# Replacing side chains in a minibinder against 2-hydroxychromene-2-carboxylate isomerase

The target is bacterial 2-hydroxychromene-2-carboxylate isomerase.

Target sequence: MNPDSADIYLYFNFRSPYCYLASKTMWRIFDEYRTNLIWRPLGGWDGRSPPDVAVKKLPIARQDMARFARRLGIPVNPPPKTTDPTLAGAGSLLAEEKGLLRPYIVEVMRKEWAEGQDIGVLDVILDVGSEIGLDREALAEAAQDPVRQAVLTHNWEEAEEKGAIGVPTFICEDEIFWGQDRIDFVLEYLRERRLSCI

Starting minibinder: MRKFSKEEIDRIVDTLHPNSSKSTREYQKEFLYEQAAKGELSARDFARNFFDPAYVPDAIDDDEERDEAQIDGVADKIREVLR

Folding the sequences together gives this model.
Amino acid sequence: MNPDSADIYLYFNFRSPYCYLASKTMWRIFDEYRTNLIWRPLGGWDGRSPPDVAVKKLPIARQDMARFARRLGIPVNPPPKTTDPTLAGAGSLLAEEKGLLRPYIVEVMRKEWAEGQDIGVLDVILDVGSEIGLDREALAEAAQDPVRQAVLTHNWEEAEEKGAIGVPTFICEDEIFWGQDRIDFVLEYLRERRLSCI
Amino acid sequence: MRKFSKEEIDRIVDTLHPNSSKSTREYQKEFLYEQAAKGELSARDFARNFFDPAYVPDAIDDDEERDEAQIDGVADKIREVLR
């Protein structure tokens, strides 16, 4: 039993380029600190910038993506503009049940943002499952399961009630950390809480 | 070219974004009401405005031919919703 640990809610949309960047750097939160990931995947366009904000951000965010990609040494080859993350999100709930969540997140985001694949296509998700040892038929059922898909919209409702306005958002107790570029502050907060396990 | 009513916009958004929460669809509807209020639009111009604000920076190296084909497909779906 580890009664001195923290729950870290993570609101995550598989379509978001910022969630792709977080998928490369966020694991220190769980590897180096006594934390429990409370996984909250989203579907559709939930947690993405409102349309009027997105138009203004696009040129700047393209520059920032290039900066972060160079720093991390990772490729960026964007998916189609119409890519729907819902199958990926619903499938991630099964991956979590099977103890395969981390490899699932990493490989889905790599296929999408490194290879430019459309993760809204079921076979793309199923190929990830095969690569990480997740049963293909079980994943097909889970990704298309309307009950699991409804969990995704409930997750965004929960996030909004907690004060989140975008993704990725990490929440620990009443502290809200919005953005892949706030992970260093999550780590700092955990150190102040004396939750380091390394 | 046509004038898109709020009722038509509601149907389009709810049909094309069924996996988004109500709050997200309301943001999209409000934006599209503002675009429609500026004047008449073709289905294709509406489809472009429908996705242009949702073009959150997902393209560092765009495939313009692929993107335009997808917008044409969305315009066709919009025409079908409004039949």

All structures and binding outcomes here are predictions drawn from a modelled interface, not measurements.

## Round 1: F31Y and A54T

By the model's reckoning, the F31Y/A54T variant binds about as well as the running best, here the starting design. In binder helix 2, Phe31 rests against target Pro51, and tyrosine keeps that contact while also reaching target Asp52. In helix 3, binder Ala54 makes a backbone hydrogen bond to target Arg48, whereas threonine only grazes the surface. A gain and a loss may cancel. Neither replacement is kept.

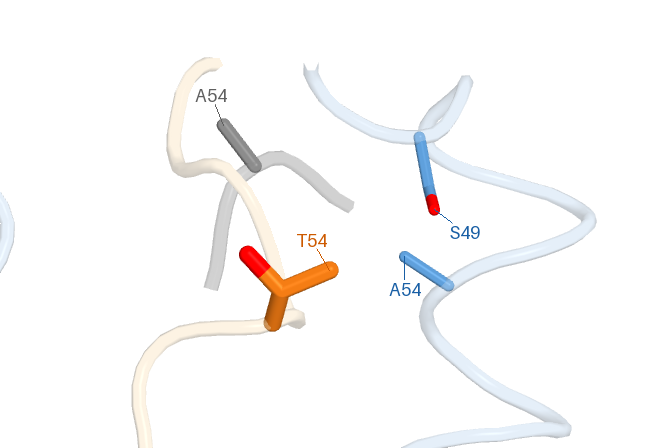
A54T near target Ser49 and Ala54, with the old side chain gray, the new one orange and target residues blue. These views use one predicted model apiece and draw its polar contacts as dashes; the discussion ignores those that don't recur across predictions.

## Round 2: R66I

R66I has essentially no effect on predicted binding. Arg66, in binder helix 4, lies against target Pro80, while the shorter isoleucine only brushes target Lys81. The pose shifts: binder Tyr55 and Asp67 stop packing against Lys81, and binder Val56, Pro57 and Asp58 settle onto target Lys81, Trp45 and Pro17, respectively. This exchange probably offsets the loss. Arg66 stays.

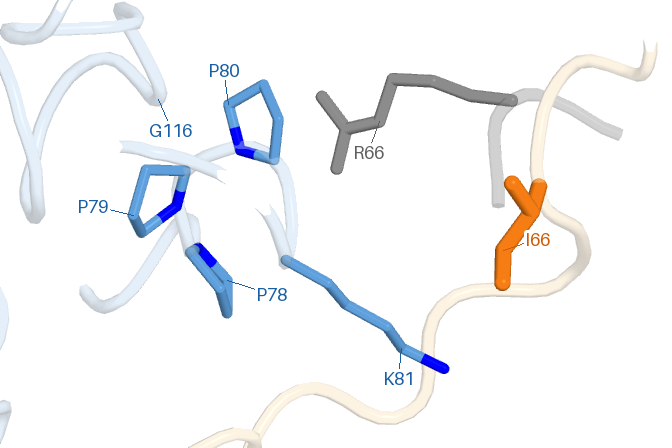
R66I beside target Pro78, Pro79, Pro80 and Lys81.

## Round 3: N19S and A59L

Judged against the running best, the N19S/A59L variant's modelled hold on the target is looser. Both positions lie in binder loops. Ser19 touches target Thr86, as asparagine does. Ala59 scarcely meets target Arg62, while leucine packs against target Arg62, Met65 and Trp113. Added hydrophobic contact usually helps, so the contacts do not explain the decline. Both replacements are dropped.

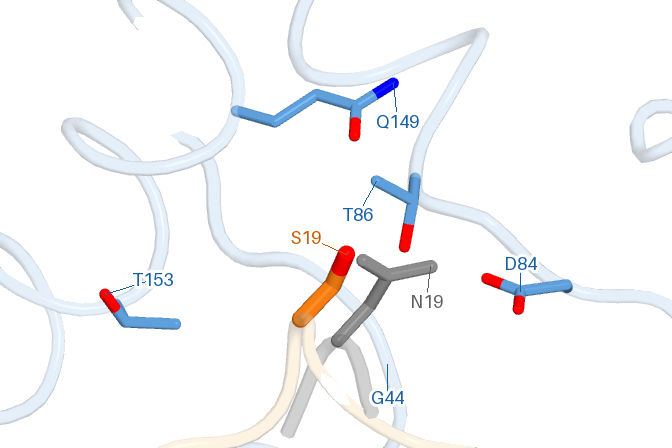
N19S among target Gly44, Asp84 and Thr86.

## Round 4: A59W and D67K

The A59W/D67K variant is predicted to engage the target less strongly than the running best does. It cannot be placed reliably, so only the old contacts offer clues. Asp67, in binder helix 4, forms a salt bridge with target Lys81, and a lysine there could turn attraction into repulsion. Tryptophan may also be too bulky for binder loop position 59, near target Arg62. Either could be responsible, and neither is kept.

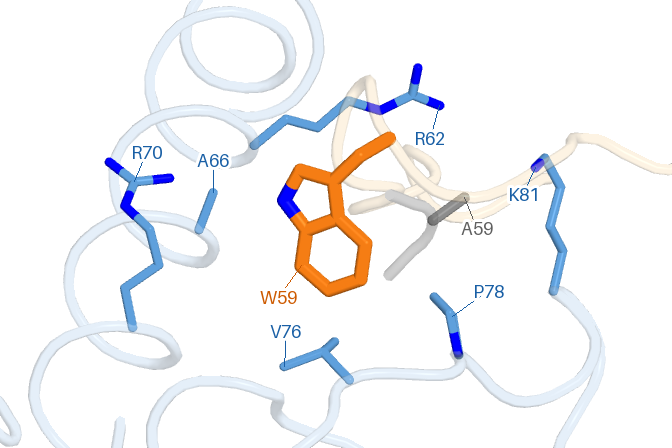
A59W laid onto the earlier pose, near target Arg62, Ala66 and Val76.

## Round 5: P57F

After P57F, the binder is expected to hold on about as tightly as the running best does. Pro57, in binder helix 3, only skims target Arg62 and Trp113. Phenylalanine reaches a hydrophobic patch of target Pro17, Met65, Pro78 and Trp113. The chemistry looks suitable, but losing proline's rigidity may offset the extra packing. Pro57 stays.

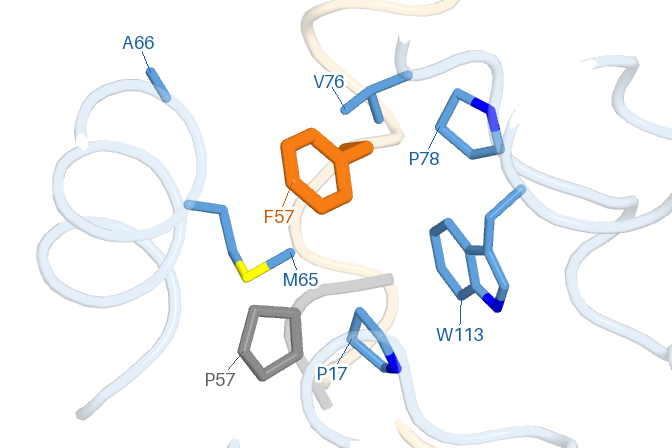
P57F with target Pro17, Met65, Pro78 and Trp113.

## Round 6: S20A and S23T

Under S20A and S23T, predicted binding is far worse. In the running best, binder loop residue Ser20 hydrogen-bonds to the backbone of target Trp45, and Ser23 in binder helix 2 bonds to target Glu160. Alanine lacks the hydroxyl for the first bond, and threonine's added methyl might disturb the second. The variant has no trustworthy pose, so these are inferences. Both serines remain.

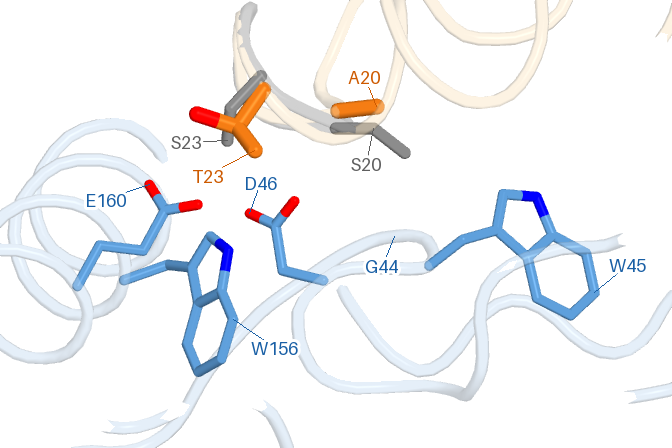
S20A and S23T laid onto the earlier pose, near target Trp45, Asp46 and Glu160.

## Round 7: Y27E

By the model's reckoning, the Y27E variant is a stronger binder than the running best. Tyr27, in binder helix 2, makes only glancing contact with target Pro51, whereas glutamate packs against target Pro50. A flexible side chain may fit here more easily than a broad ring, and its negative charge may suit nearby target Arg48, although no salt bridge appears at this stage. Y27E is carried forward.

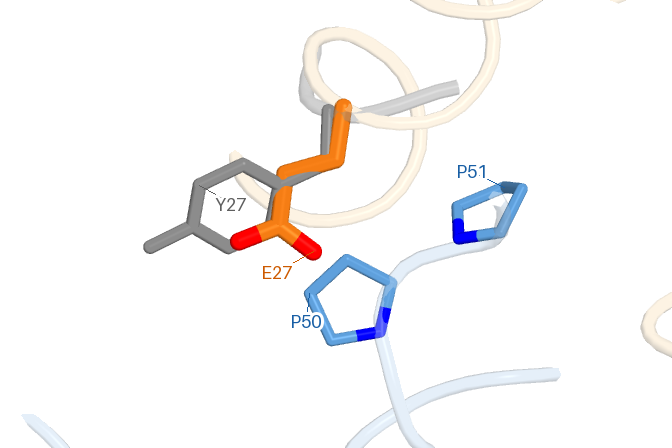
Y27E beside target Pro50 and Pro51.

## Round 8: N19S and V56Q

Together, N19S and V56Q weaken predicted binding. Binder Ser19 again preserves the contact with target Thr86. In binder helix 3, Val56 lightly touches target Leu58 and Lys81, and glutamine is similarly peripheral, near target Val55 and Leu58. These contacts reveal no clear cause. N19S has now appeared in two weaker variants, which casts suspicion on it without isolating it. Neither replacement is kept.

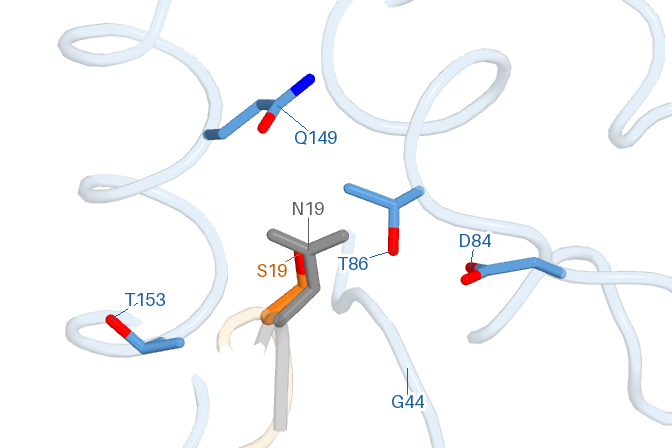
N19S with target Gly44, Thr86, Gln149 and Thr153.

## Round 9: Q70E

Judged against the running best, the Q70E variant's computed hold is neither noticeably firmer nor looser. Gln70, in binder helix 4, rests on target Pro80 and Thr82 and hydrogen-bonds to the latter. Glutamate keeps Pro80 but bonds to the backbone of target Lys81 instead. Elsewhere, binder Asn19 gains a bond to target Asp84, binder Tyr55 meets target Arg15, and binder Phe51 trades target Trp45 for Lys81. The exchanges seem to balance, and Q70E is not adopted in this round.

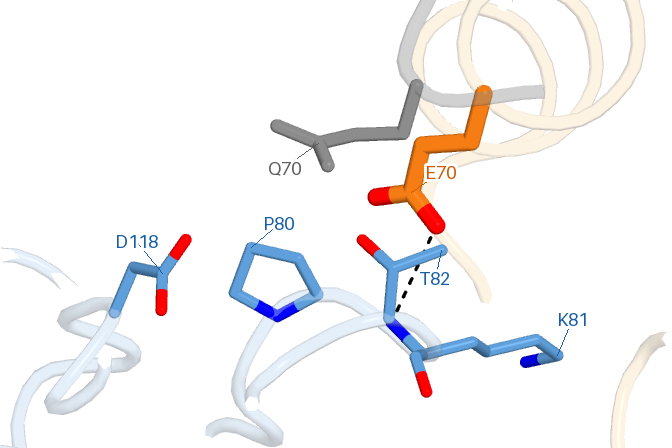
Q70E next to target Pro80, Lys81 and Thr82.

## Round 10: S23D and D58A

In the model, the S23D/D58A variant engages the target less strongly than the running best does. Binder Ser23 hydrogen-bonds to target Glu160, whereas aspartate puts a negative charge beside that carboxylate. In binder helix 3, shortening Asp58 to alanine removes most of its contact with target Arg62. Binder Phe51 also leaves target Trp45. Repulsion and lost packing are both plausible causes, and the pair is discarded.

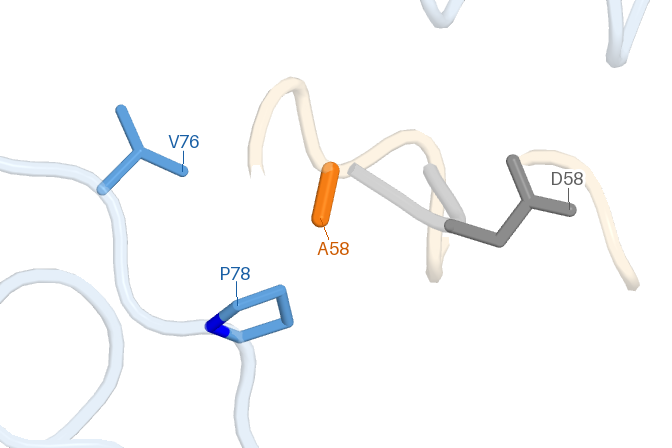
D58A with target Val76 and Pro78.

## Round 11: S21L

After S21L, the binder is predicted to hold on more loosely than the running best does. Binder loop residue Ser21 hydrogen-bonds to target Asp46 through both backbone and side chain. Leucine retains only the backbone bond and packs against target Thr153, Trp156 and Glu157, while binder Ser23 loses its bond to target Glu160. The new packing apparently cannot repay the lost hydrogen bonds. Ser21 stays.

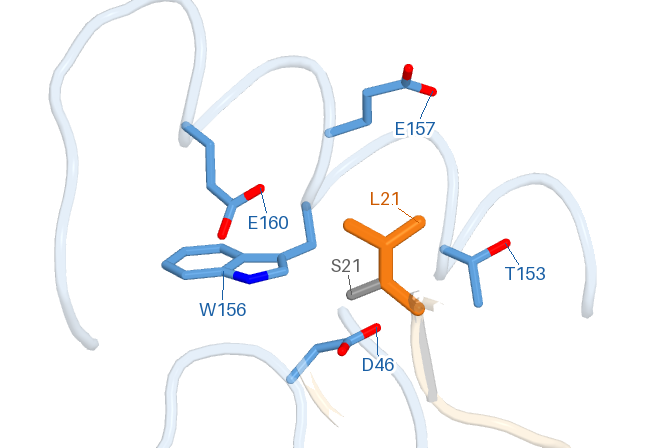
S21L among target Asp46, Thr153, Trp156, Glu157 and Glu160.

## Round 12: A59G and Q70E

Under A59G and Q70E, predicted binding is better. Neither alanine nor glycine at binder position 59 makes a steady target contact. Binder Glu70 keeps glutamine's packing against target Pro80 and Thr82 and its bond to Thr82, and adds bonds to the backbone of target Lys81 and Thr82. Binder Pro57 gains target Met65 and Ala66, and binder Phe51 moves from target Trp45 to Lys81.

Since Q70E alone is neutral, glycine appears to make the difference, by itself or together with glutamate. Its flexible backbone may let neighbouring segments settle more closely. Both replacements are carried forward.

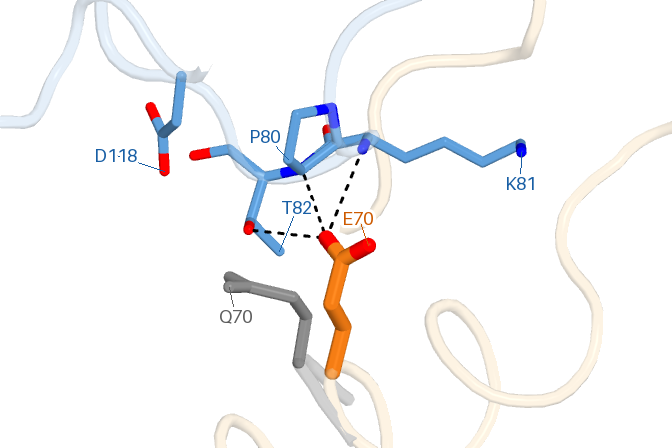
Q70E with target Pro80, Lys81, Thr82 and Asp118.

## Round 13: Y55E

By the model's reckoning, the Y55E variant is about as good a binder as the running best. Tyr55, in binder helix 3, now lies against target Pro17 and Ala61, while glutamate only grazes target Pro17 and Trp113. Binder His17 gains a hydrogen bond to target Trp45 and binder Pro53 meets target Ala54, which may compensate for the missing ring. Tyr55 stays.

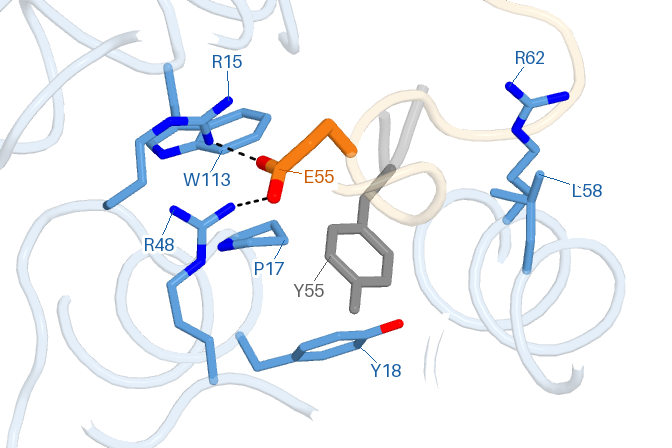
Y55E near target Pro17, Leu58, Arg62 and Trp113.

## Round 14: Y55F and E70V

Y55F and E70V together have little effect on predicted binding. Binder Phe55 keeps target Pro17 and meets target Trp113 in place of Ala61. Binder Val70 still rests on target Pro80 and Thr82 but cannot make glutamate's hydrogen bonds, and binder Asp62 loses a salt bridge to target Lys81. In possible compensation, binder His17 and Phe51 engage target Trp45, and binder Arg66 bonds to the backbone of target Gly116. Neither replacement is kept.

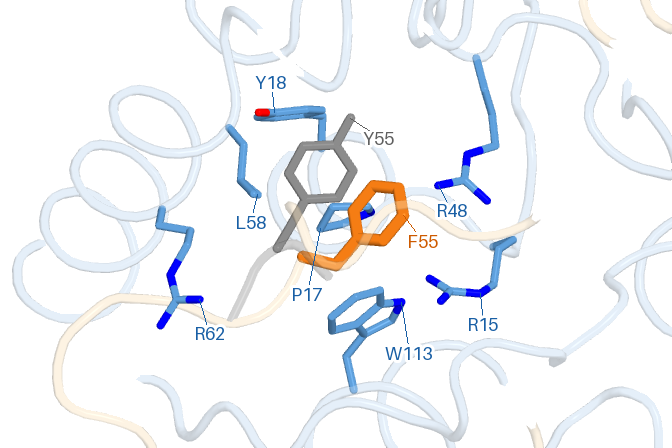
Y55F near target Arg15, Pro17 and Trp113.

## Round 15: T24H and Q28L

Judged against the running best, the T24H/Q28L variant's predicted hold is far looser. Both positions are in binder helix 2. His24 preserves threonine's packing against target Trp45 but loses its hydrogen bond to target Asp46. Leu28 turns glutamine's faint touch on target Pro51 into fuller contact. Binder His17 and Pro53 gain contacts, while binder Pro57 loses target Ala66. The missing Asp46 bond is a likely cause, though the pair is never separated. Both are dropped.

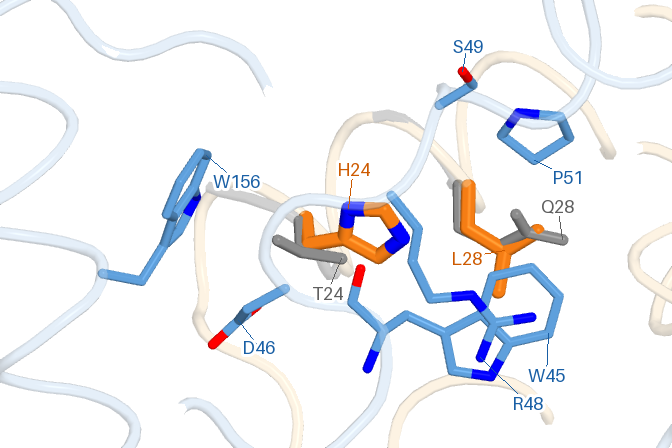
T24H and Q28L with target Trp45, Asp46 and Pro51.

## Round 16: P53S

The P53S variant is computed to engage the target more strongly than the running best does. Pro53, in binder helix 3, rests on target Leu58. Serine instead touches target Pro51 and makes a backbone hydrogen bond to target Arg48. The pose shifts, moving binder Tyr55 from target Pro17 to Trp45, Lys81 and Thr82. Binder Asp52 gives up a salt bridge to target Arg48, and binder Pro57 leaves target Met65. Removing proline's ring may free the backbone for a better overall fit. P53S is kept.

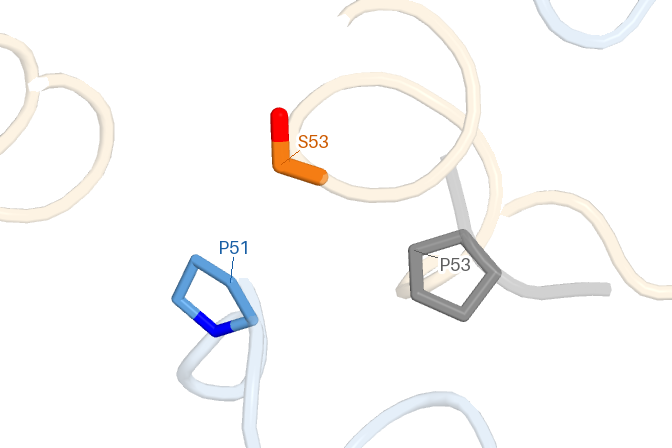
P53S beside target Pro51, with the old binder laid onto the new pose.

## The final design

The overall best carries Y27E, P53S, A59G and Q70E. It is predicted to bind far better than the starting design, and its interface is modelled with confidence.

Final sequence: MRKFSKEEIDRIVDTLHPNSSKSTREEQKEFLYEQAAKGELSARDFARNFFDSAYVPDGIDDDEERDEAEIDGVADKIREVLR

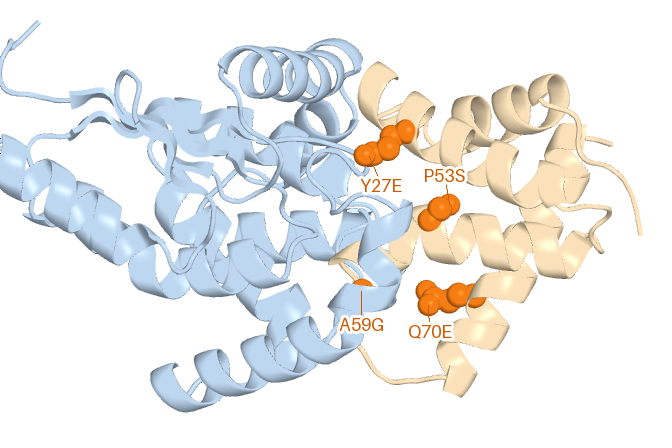
The final complex, with the target pale blue, the binder pale orange and side chains that differ from the start as orange spheres.

## What this target wants from a binder

The predictions favor small hydroxyl-bearing side chains around the start of binder helix 2. Ser20 bonds to the backbone of target Trp45, Ser21 and Thr24 to target Asp46, and Ser23 to target Glu160. Beside them, binder His17 rests on target Trp45, and binder Asn19 meets target Gly44 and Thr86. Further along the helix, glutamate suits position 27, where it ends up in a salt bridge with target Arg48, and an aromatic ring at 31 covers target Pro51.

Around target Pro80, Lys81 and Thr82, the favored design combines acids with packing. Binder Asp61 and Asp67 pair with the lysine, binder Phe51 and Tyr55 add their rings, and binder Glu70 bonds to the target backbone, although positions 55 and 70 tolerate other side chains. Binder Ile60 occupies the hydrophobic patch of target Pro17, Leu58, Met65 and Trp113. The predictions also favor serine at binder position 53 and, alongside Glu70, glycine at 59, perhaps for their backbone freedom.

The clearest thing to avoid is disturbing the hydroxyl cluster, since every variant that alters it is predicted to bind more weakly. Large residues at binder position 59, a positive charge at 67 and serine at 19 are also suspect, though only from paired replacements. Extra hydrophobic contact alone brings no predicted gain at binder position 57, and it appears a poor trade for the hydrogen bond at 21.